Editing a nanobody against a Cro/CI family transcriptional regulator

The target, a Cro/CI family regulator from Gammaproteobacteria: MNTKQLKRAIFLAGGQTNLAKQVGLSQPYIWNWLNRDRCVPAEFVIPVCKATDWEVTPNQLRPDIYPNQSDGIPTKKSGKAA

The starting nanobody: QVQLVESGGGLVQTGGSLRLSCAASGRTFIISAMGWFRQAPGKEREFVSSIRWSSGTTFYANSVKGRFTISRDNAKNTVYLQMNSLKAEDTAVYYCAAYVRLLGVSDPDNDDEYWGQGTQVTVSS

Backbone model:
Amino acid sequence: MNTKQLKRAIFLAGGQTNLAKQVGLSQPYIWNWLNRDRCVPAEFVIPVCKATDWEVTPNQLRPDIYPNQSDGIPTKKSGKAA
Amino acid sequence: QVQLVESGGGLVQTGGSLRLSCAASGRTFIISAMGWFRQAPGKEREFVSSIRWSSGTTFYANSVKGRFTISRDNAKNTVYLQMNSLKAEDTAVYYCAAYVRLLGVSDPDNDDEYWGQGTQVTVSS
């Protein structure tokens, strides 16, 4: 569980409300991830990282799912679904 | 290992302007992002504005959009908050925040959160 990187992702994305909009959710979901669940659900790891323009990586948010530093990062950030 | 030095707070009349500054110092780090939070008496600390250090991309809370402008000086490791058209509801302690990656650490969780001491901004009529 890694709330430090989630806090950083929130900051990089412009706050909980702005991050929520970027991942297709409302702000209470982000608040719950941070304060109640203390993790990002697996299906939202990539959307959150994308919202930070990959400054926060999948490995940083969920090393249990993405054990290597480059796991989940697209080799090209355009043209394909990640 | 990182020091955040804030300046620019004070007392100002409604409609006035203030410019906050926050400088990060040290050479063992790379700044990921910097920004500002505020906390009014009896309220939770709330996001005000942030800037991504590498790209310069900026974000604002809806309550300050159009009135506040965040900017940075890469060479000085300094973030600024230009606050215009100040209102009574902008009265708060303003905190500088920075996310800084420590150099020479391979742990992907090596980014640390740093906060300034806070600077009081008071808007009076």

The site covers the target's helical stretch from Lys4 to Ala13, the Gly14–Gly15 loop and a patch from Ala51 to Glu55. All structures and outcomes here are computed predictions, and none has been measured. Numbering runs sequentially along each chain, without an antibody scheme. Edited residues belong to the binder, and the residues they touch to the target. Each round edits the incumbent, the best design so far.

1. In CDR3, Ala97 rests on Phe11, while Tyr99 lies against Lys7, Arg8 and Phe11. Do Ala97Ile and Tyr99Asn push predicted affinity up or down? Neither, it seems, and the incumbent stays. Both new residues touch Phe11, though the tyrosine's other contacts go, as does binder Ser32's hydrogen bond to Arg8. The larger isoleucine may offset these losses.

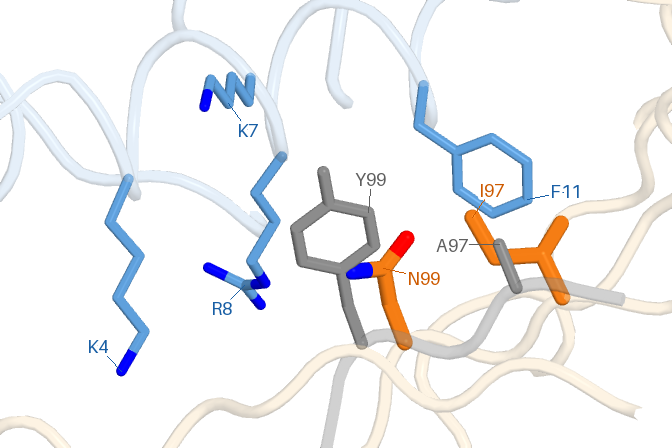
Ala97Ile and Tyr99Asn near target Lys7, Arg8 and Phe11, with old side chains gray, new ones orange and target residues blue. Each close-up shows one of several predicted models, with close polar atoms joined by dashes; the discussion ignores those that don't recur across predictions.

2. Ser50 in CDR2 touches Phe11 and hydrogen-bonds to its backbone. Does Ser50Trp improve or worsen predicted binding? It worsens it greatly, leaving no reliable placement on the target. Tryptophan is probably too bulky this close to Phe11.

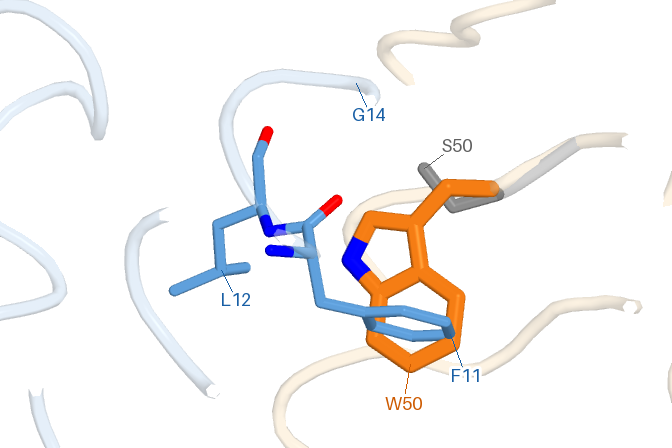
Ser50Trp, overlaid on the earlier pose, with target Phe11, Leu12 and Gly14.

3. Ser32 in CDR1 hydrogen-bonds to Arg8, and Tyr99 meets Lys7, Arg8 and Phe11. With Ser32Asp and Tyr99Asn as the only differences, would predicted binding remain the same? No, it would fall sharply, with no convincing complex. Asn99 was tolerated alongside Ile97, so suspicion leans toward Asp32, whose charge may suit Arg8 but repel the target's nearby Glu55.

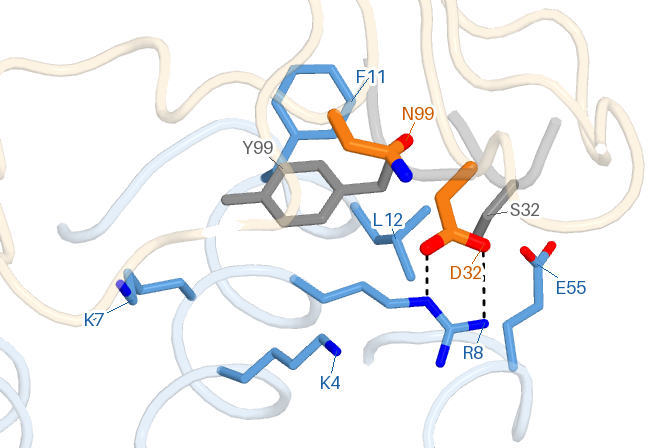
Ser32Asp and Tyr99Asn near target Lys7, Arg8, Phe11 and Glu55.

4. Ala33 in CDR1 sits against Phe11 and Leu12, and Ser54 in CDR2 hydrogen-bonds to Glu55. True or false: with Ala33Met and Ser54Asp, the nanobody is predicted to bind less well. True, far less well, and its position becomes uncertain. Methionine may crowd the hydrophobic pair, aspartate may repel Glu55, or both.

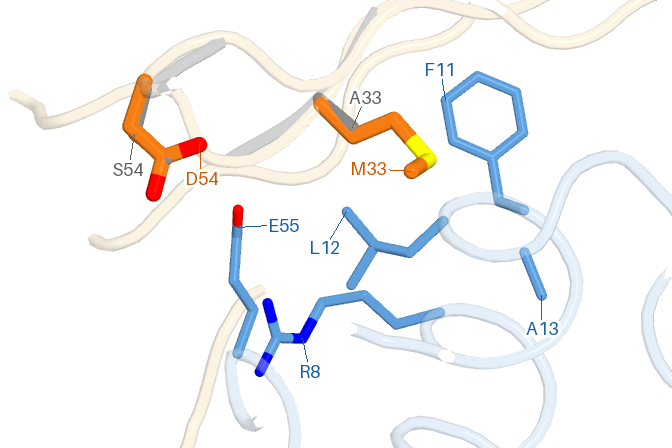
Ala33Met and Ser54Asp, overlaid on the earlier pose, with target Phe11, Leu12 and Glu55.

5. Ala33Phe and Ser54Tyr place rings at those same contacts with Phe11, Leu12 and Glu55. Which way does predicted affinity move? Steeply down, with no dependable docking. Phenylalanine matches the hydrophobic surface chemically, but there may be no room for it, and the tyrosine could share the blame.

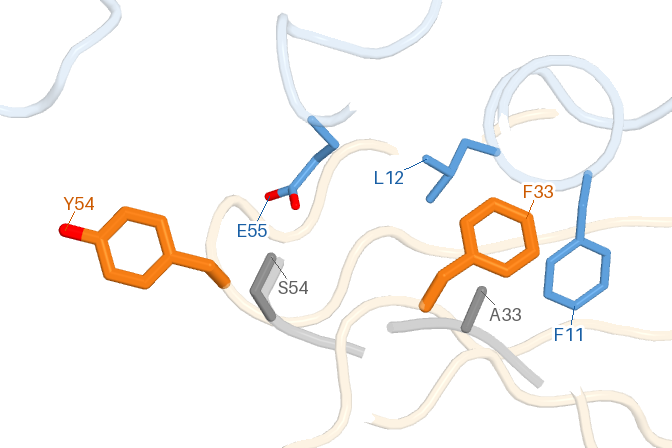
Ala33Phe and Ser54Tyr near target Phe11, Leu12 and Glu55.

6. Asp111 in CDR3 forms a salt bridge with Arg8 and hydrogen-bonds to Gln5 and, through backbone, Lys4. Is modelled binding improved or worsened by Asp111Tyr together with Ala33Tyr, beside Phe11 and Leu12? It is much worsened, and no trustworthy arrangement emerges. Bulk at 33 is again a suspect, as is removing Arg8's acidic partner.

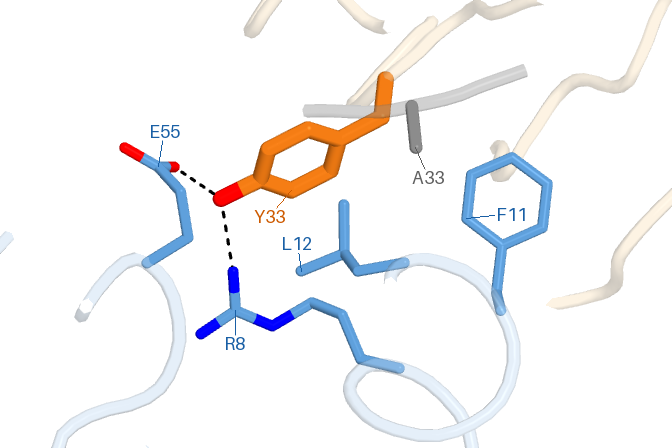
Ala33Tyr near target Arg8, Phe11 and Leu12.

7. Ser32 hydrogen-bonds to Arg8, and Asp112 in CDR3 forms a salt bridge with Lys4. Would Ser32Gln and Asp112Arg leave predicted binding the same? No, it would increase, and this pair enters the incumbent. Gln32 keeps the bond to Arg8. Arg112 brings a like charge near Lys4, but binder Asp109 takes over the salt bridge, perhaps compensating. The contacts do not clearly explain the gain, and neither edit can claim it alone.

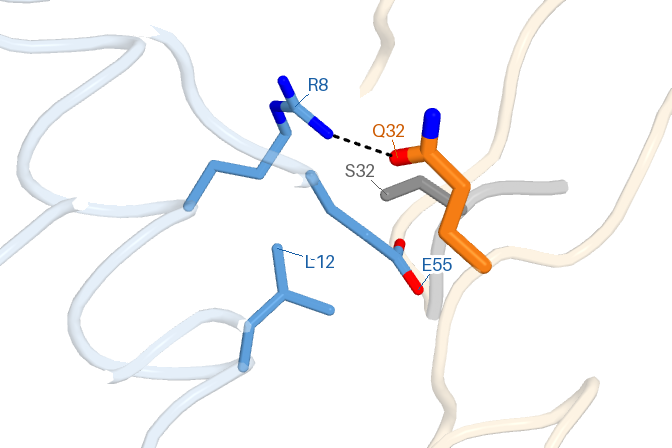
Ser32Gln near target Arg8, Leu12 and Glu55.

8. Arg52 in CDR2 hydrogen-bonds to the backbones of Leu12 and Ala51 and leans on Leu12 and Thr52, while Arg112 lies near Lys4. True or false: Arg52Ile and Arg112Pro weaken predicted binding. True, severely, with no credible bound structure. Isoleucine cannot supply arginine's hydrogen bonds, and proline may distort the CDR3 loop.

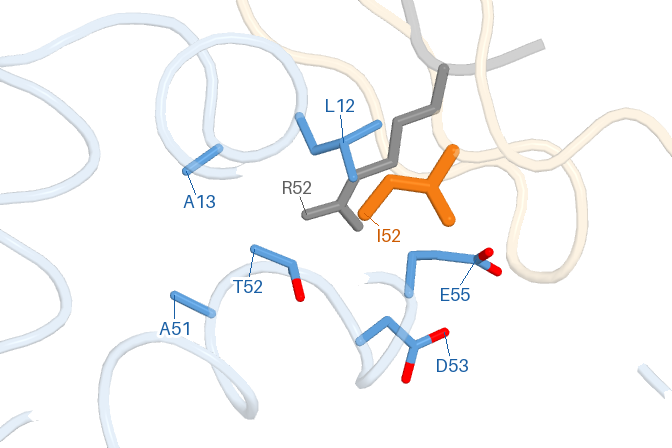
Arg52Ile near target Leu12, Ala51 and Thr52.

9. Gln32 hydrogen-bonds to Arg8, and Ser54 now only grazes Glu55. Do Gln32Glu and Ser54His raise or lower expected affinity? They lower it. Glu32 gains a salt bridge with Arg8 but sits close to the like-charged Glu55. His54 finds no lasting partner, and binder Asp109 loses its bridge to Lys4. A new ion pair may not pay when it comes with repulsion.

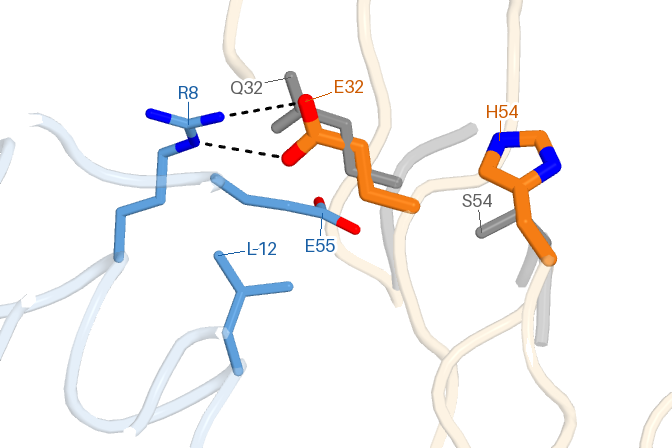
Gln32Glu and Ser54His near target Arg8, Leu12 and Glu55.

10. Ala33 touches Phe11, and Arg52 holds the Leu12 and Ala51 backbones. Do Ala33Gly and Arg52Leu help or hurt predicted binding? They help, and both pass into the incumbent. Gly33 only brushes Phe11 and Leu12, while Leu52 lies against Leu12 and Thr52 without the hydrogen bonds. Binder Gln32 now also touches Glu55. Removing the methyl at 33 may ease a tight fit, though this round cannot separate the edits.

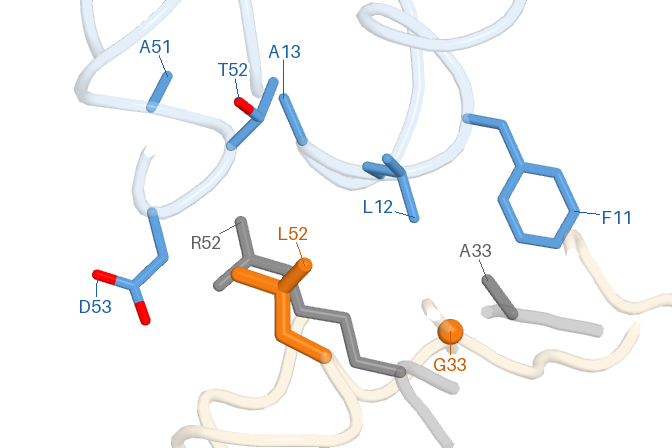
Ala33Gly and Arg52Leu near target Phe11, Leu12, Ala51 and Thr52.

11. In CDR3, Asp109 forms a salt bridge with Lys4, and Asp111 with Arg8. Would modelled binding hold steady with Asp109Met and Asp111Asn? No, it would decrease greatly. Met109 makes only glancing contact with Gln5. Asn111 still touches Arg8 and makes a backbone hydrogen bond with Lys4, but both salt bridges are gone. This basic face of the helix probably needs acidic partners.

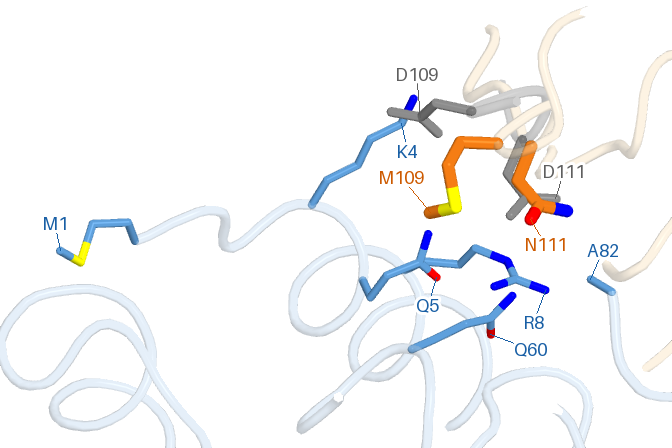
Asp109Met and Asp111Asn near target Lys4, Gln5 and Arg8.

12. Ser54 lightly touches Asp53 and Glu55, and Ala97 rests on Phe11. True or false: after Ser54Asp and Ala97Gly, predicted binding falls short of the incumbent's. True, by a wide margin, and the complex is no longer well defined. Aspartate would face an acidic patch, while glycine may leave Phe11 less covered.

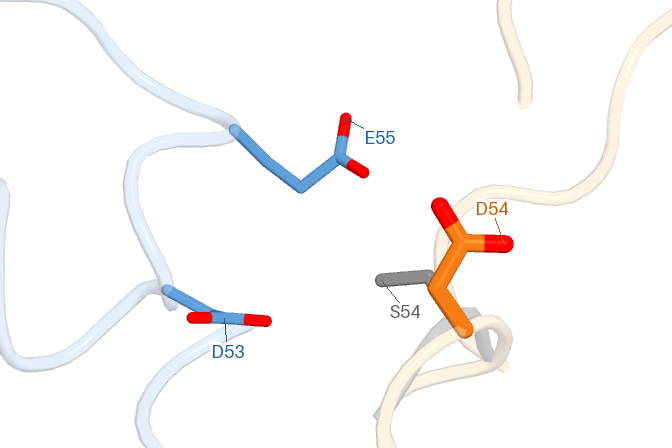
Ser54Asp, overlaid on the earlier pose, with target Asp53 and Glu55.

13. Gln32 hydrogen-bonds to Arg8 and touches Glu55, while Gly33 skims Phe11 and Leu12. Do Gln32Pro and Gly33Ala send predicted affinity up or down? Far down, with no reliable binding position. Earlier incumbents docked with Ala33, so proline is the likelier cause. Its side chain cannot hydrogen-bond to Arg8 and may bend CDR1.

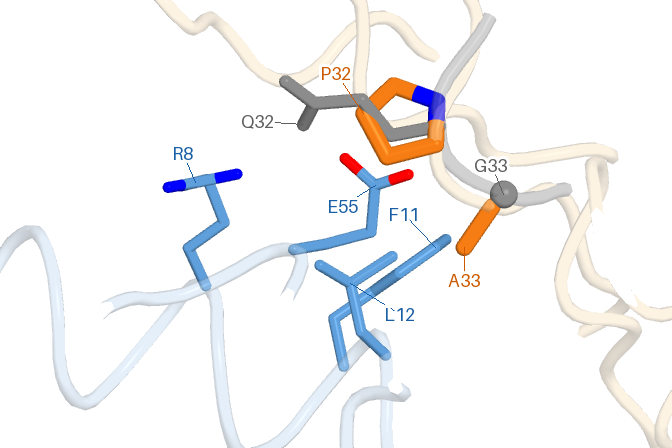
Gln32Pro and Gly33Ala, overlaid on the earlier pose, with target Arg8, Phe11, Leu12 and Glu55.

14. In CDR2, Leu52 contacts Leu12 and Thr52, and Phe59 covers Ala13, Gly14 and Asn18. Is predicted binding better or worse with Leu52His and Phe59Val? Much worse, and the docking is unresolved. Histidine may offer neither leucine's hydrophobic fit nor arginine's reach, and valine may be too small to replace the ring.

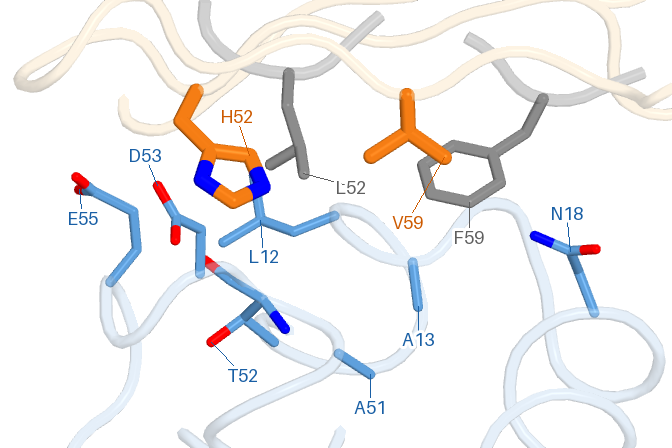
Leu52His and Phe59Val near target Leu12, Ala13, Asn18 and Thr52.

15. Phe59 lies over Ala13, Gly14 and Asn18, and Ala97 meets Phe11. If only Phe59Ser and Ala97Trp differed, would expected binding be unchanged? No, it would drop steeply, without a convincing fit. Serine gives up the flat surface over Gly14, and tryptophan may overfill a space that accepted isoleucine.

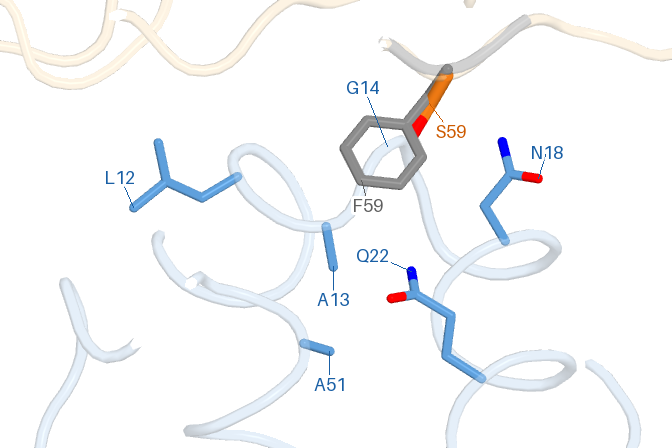
Phe59Ser, overlaid on the earlier pose, with target Ala13, Gly14 and Asn18.

16. Leu52 sits against Leu12 and Thr52. True or false: with Leu52Arg, the nanobody is no longer predicted to bind as well as the incumbent. False; predicted binding improves, and the edit is kept. Arg52 again hydrogen-bonds to the Leu12 and Ala51 backbones and touches Thr52 and Glu55, while binder Ser54 regains its bond to Glu55. Arginine's long, hydrogen-donating side chain seems to suit this patch better. The design now differs from round 7's only by Ala33Gly, which points to glycine as the source of round 10's gain.

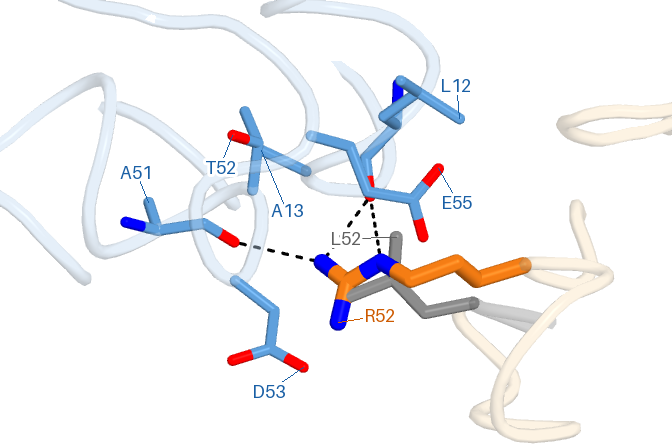
Leu52Arg near target Leu12, Ala51, Thr52 and Glu55.

The best design overall carries Ser32Gln, Ala33Gly and Asp112Arg. It is predicted to bind far better than the start, with moderate confidence in its interface.

Its sequence: QVQLVESGGGLVQTGGSLRLSCAASGRTFIIQGMGWFRQAPGKEREFVSSIRWSSGTTFYANSVKGRFTISRDNAKNTVYLQMNSLKAEDTAVYYCAAYVRLLGVSDPDNDREYWGQGTQVTVSS

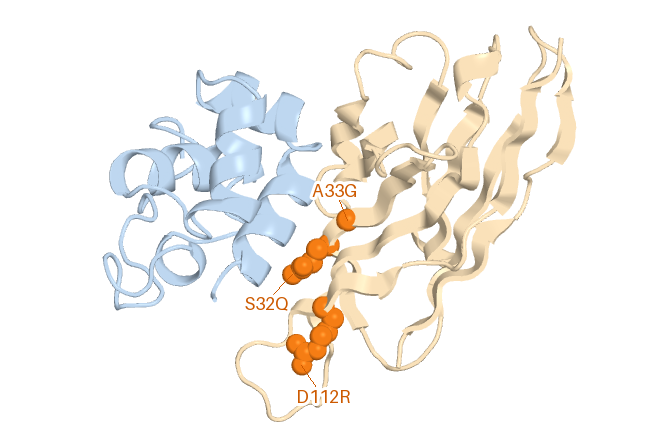
The final complex, with the target pale blue, the binder pale orange and side chains that differ from the start as orange spheres.

The predictions favor a binder that surrounds target Phe11 without crowding it. Binder Phe37, Ser50 and Tyr99 touch that ring, although Tyr99 seems replaceable when paired with Ile97. Glycine is preferred at binder position 33, and a small residue at 50. Binder Phe47 and Phe59 lay flat rings over the target's Ala13–Gly15 stretch.

Around this center, the predictions favor binder Asp109 and Asp111 opposite target Lys4 and Arg8, a neutral hydrogen-bonding residue such as glutamine at 32, arginine at 52 to reach the target's Leu12 and Ala51 backbones, and serine at 54 beside target Glu55. They disfavor bulk at 33 or 50, acids at 32 or 54, proline at 32, a small residue at 59 and neutralizing both 109 and 111. Most of these cautions rest on paired edits, so the blame at any one position remains an inference.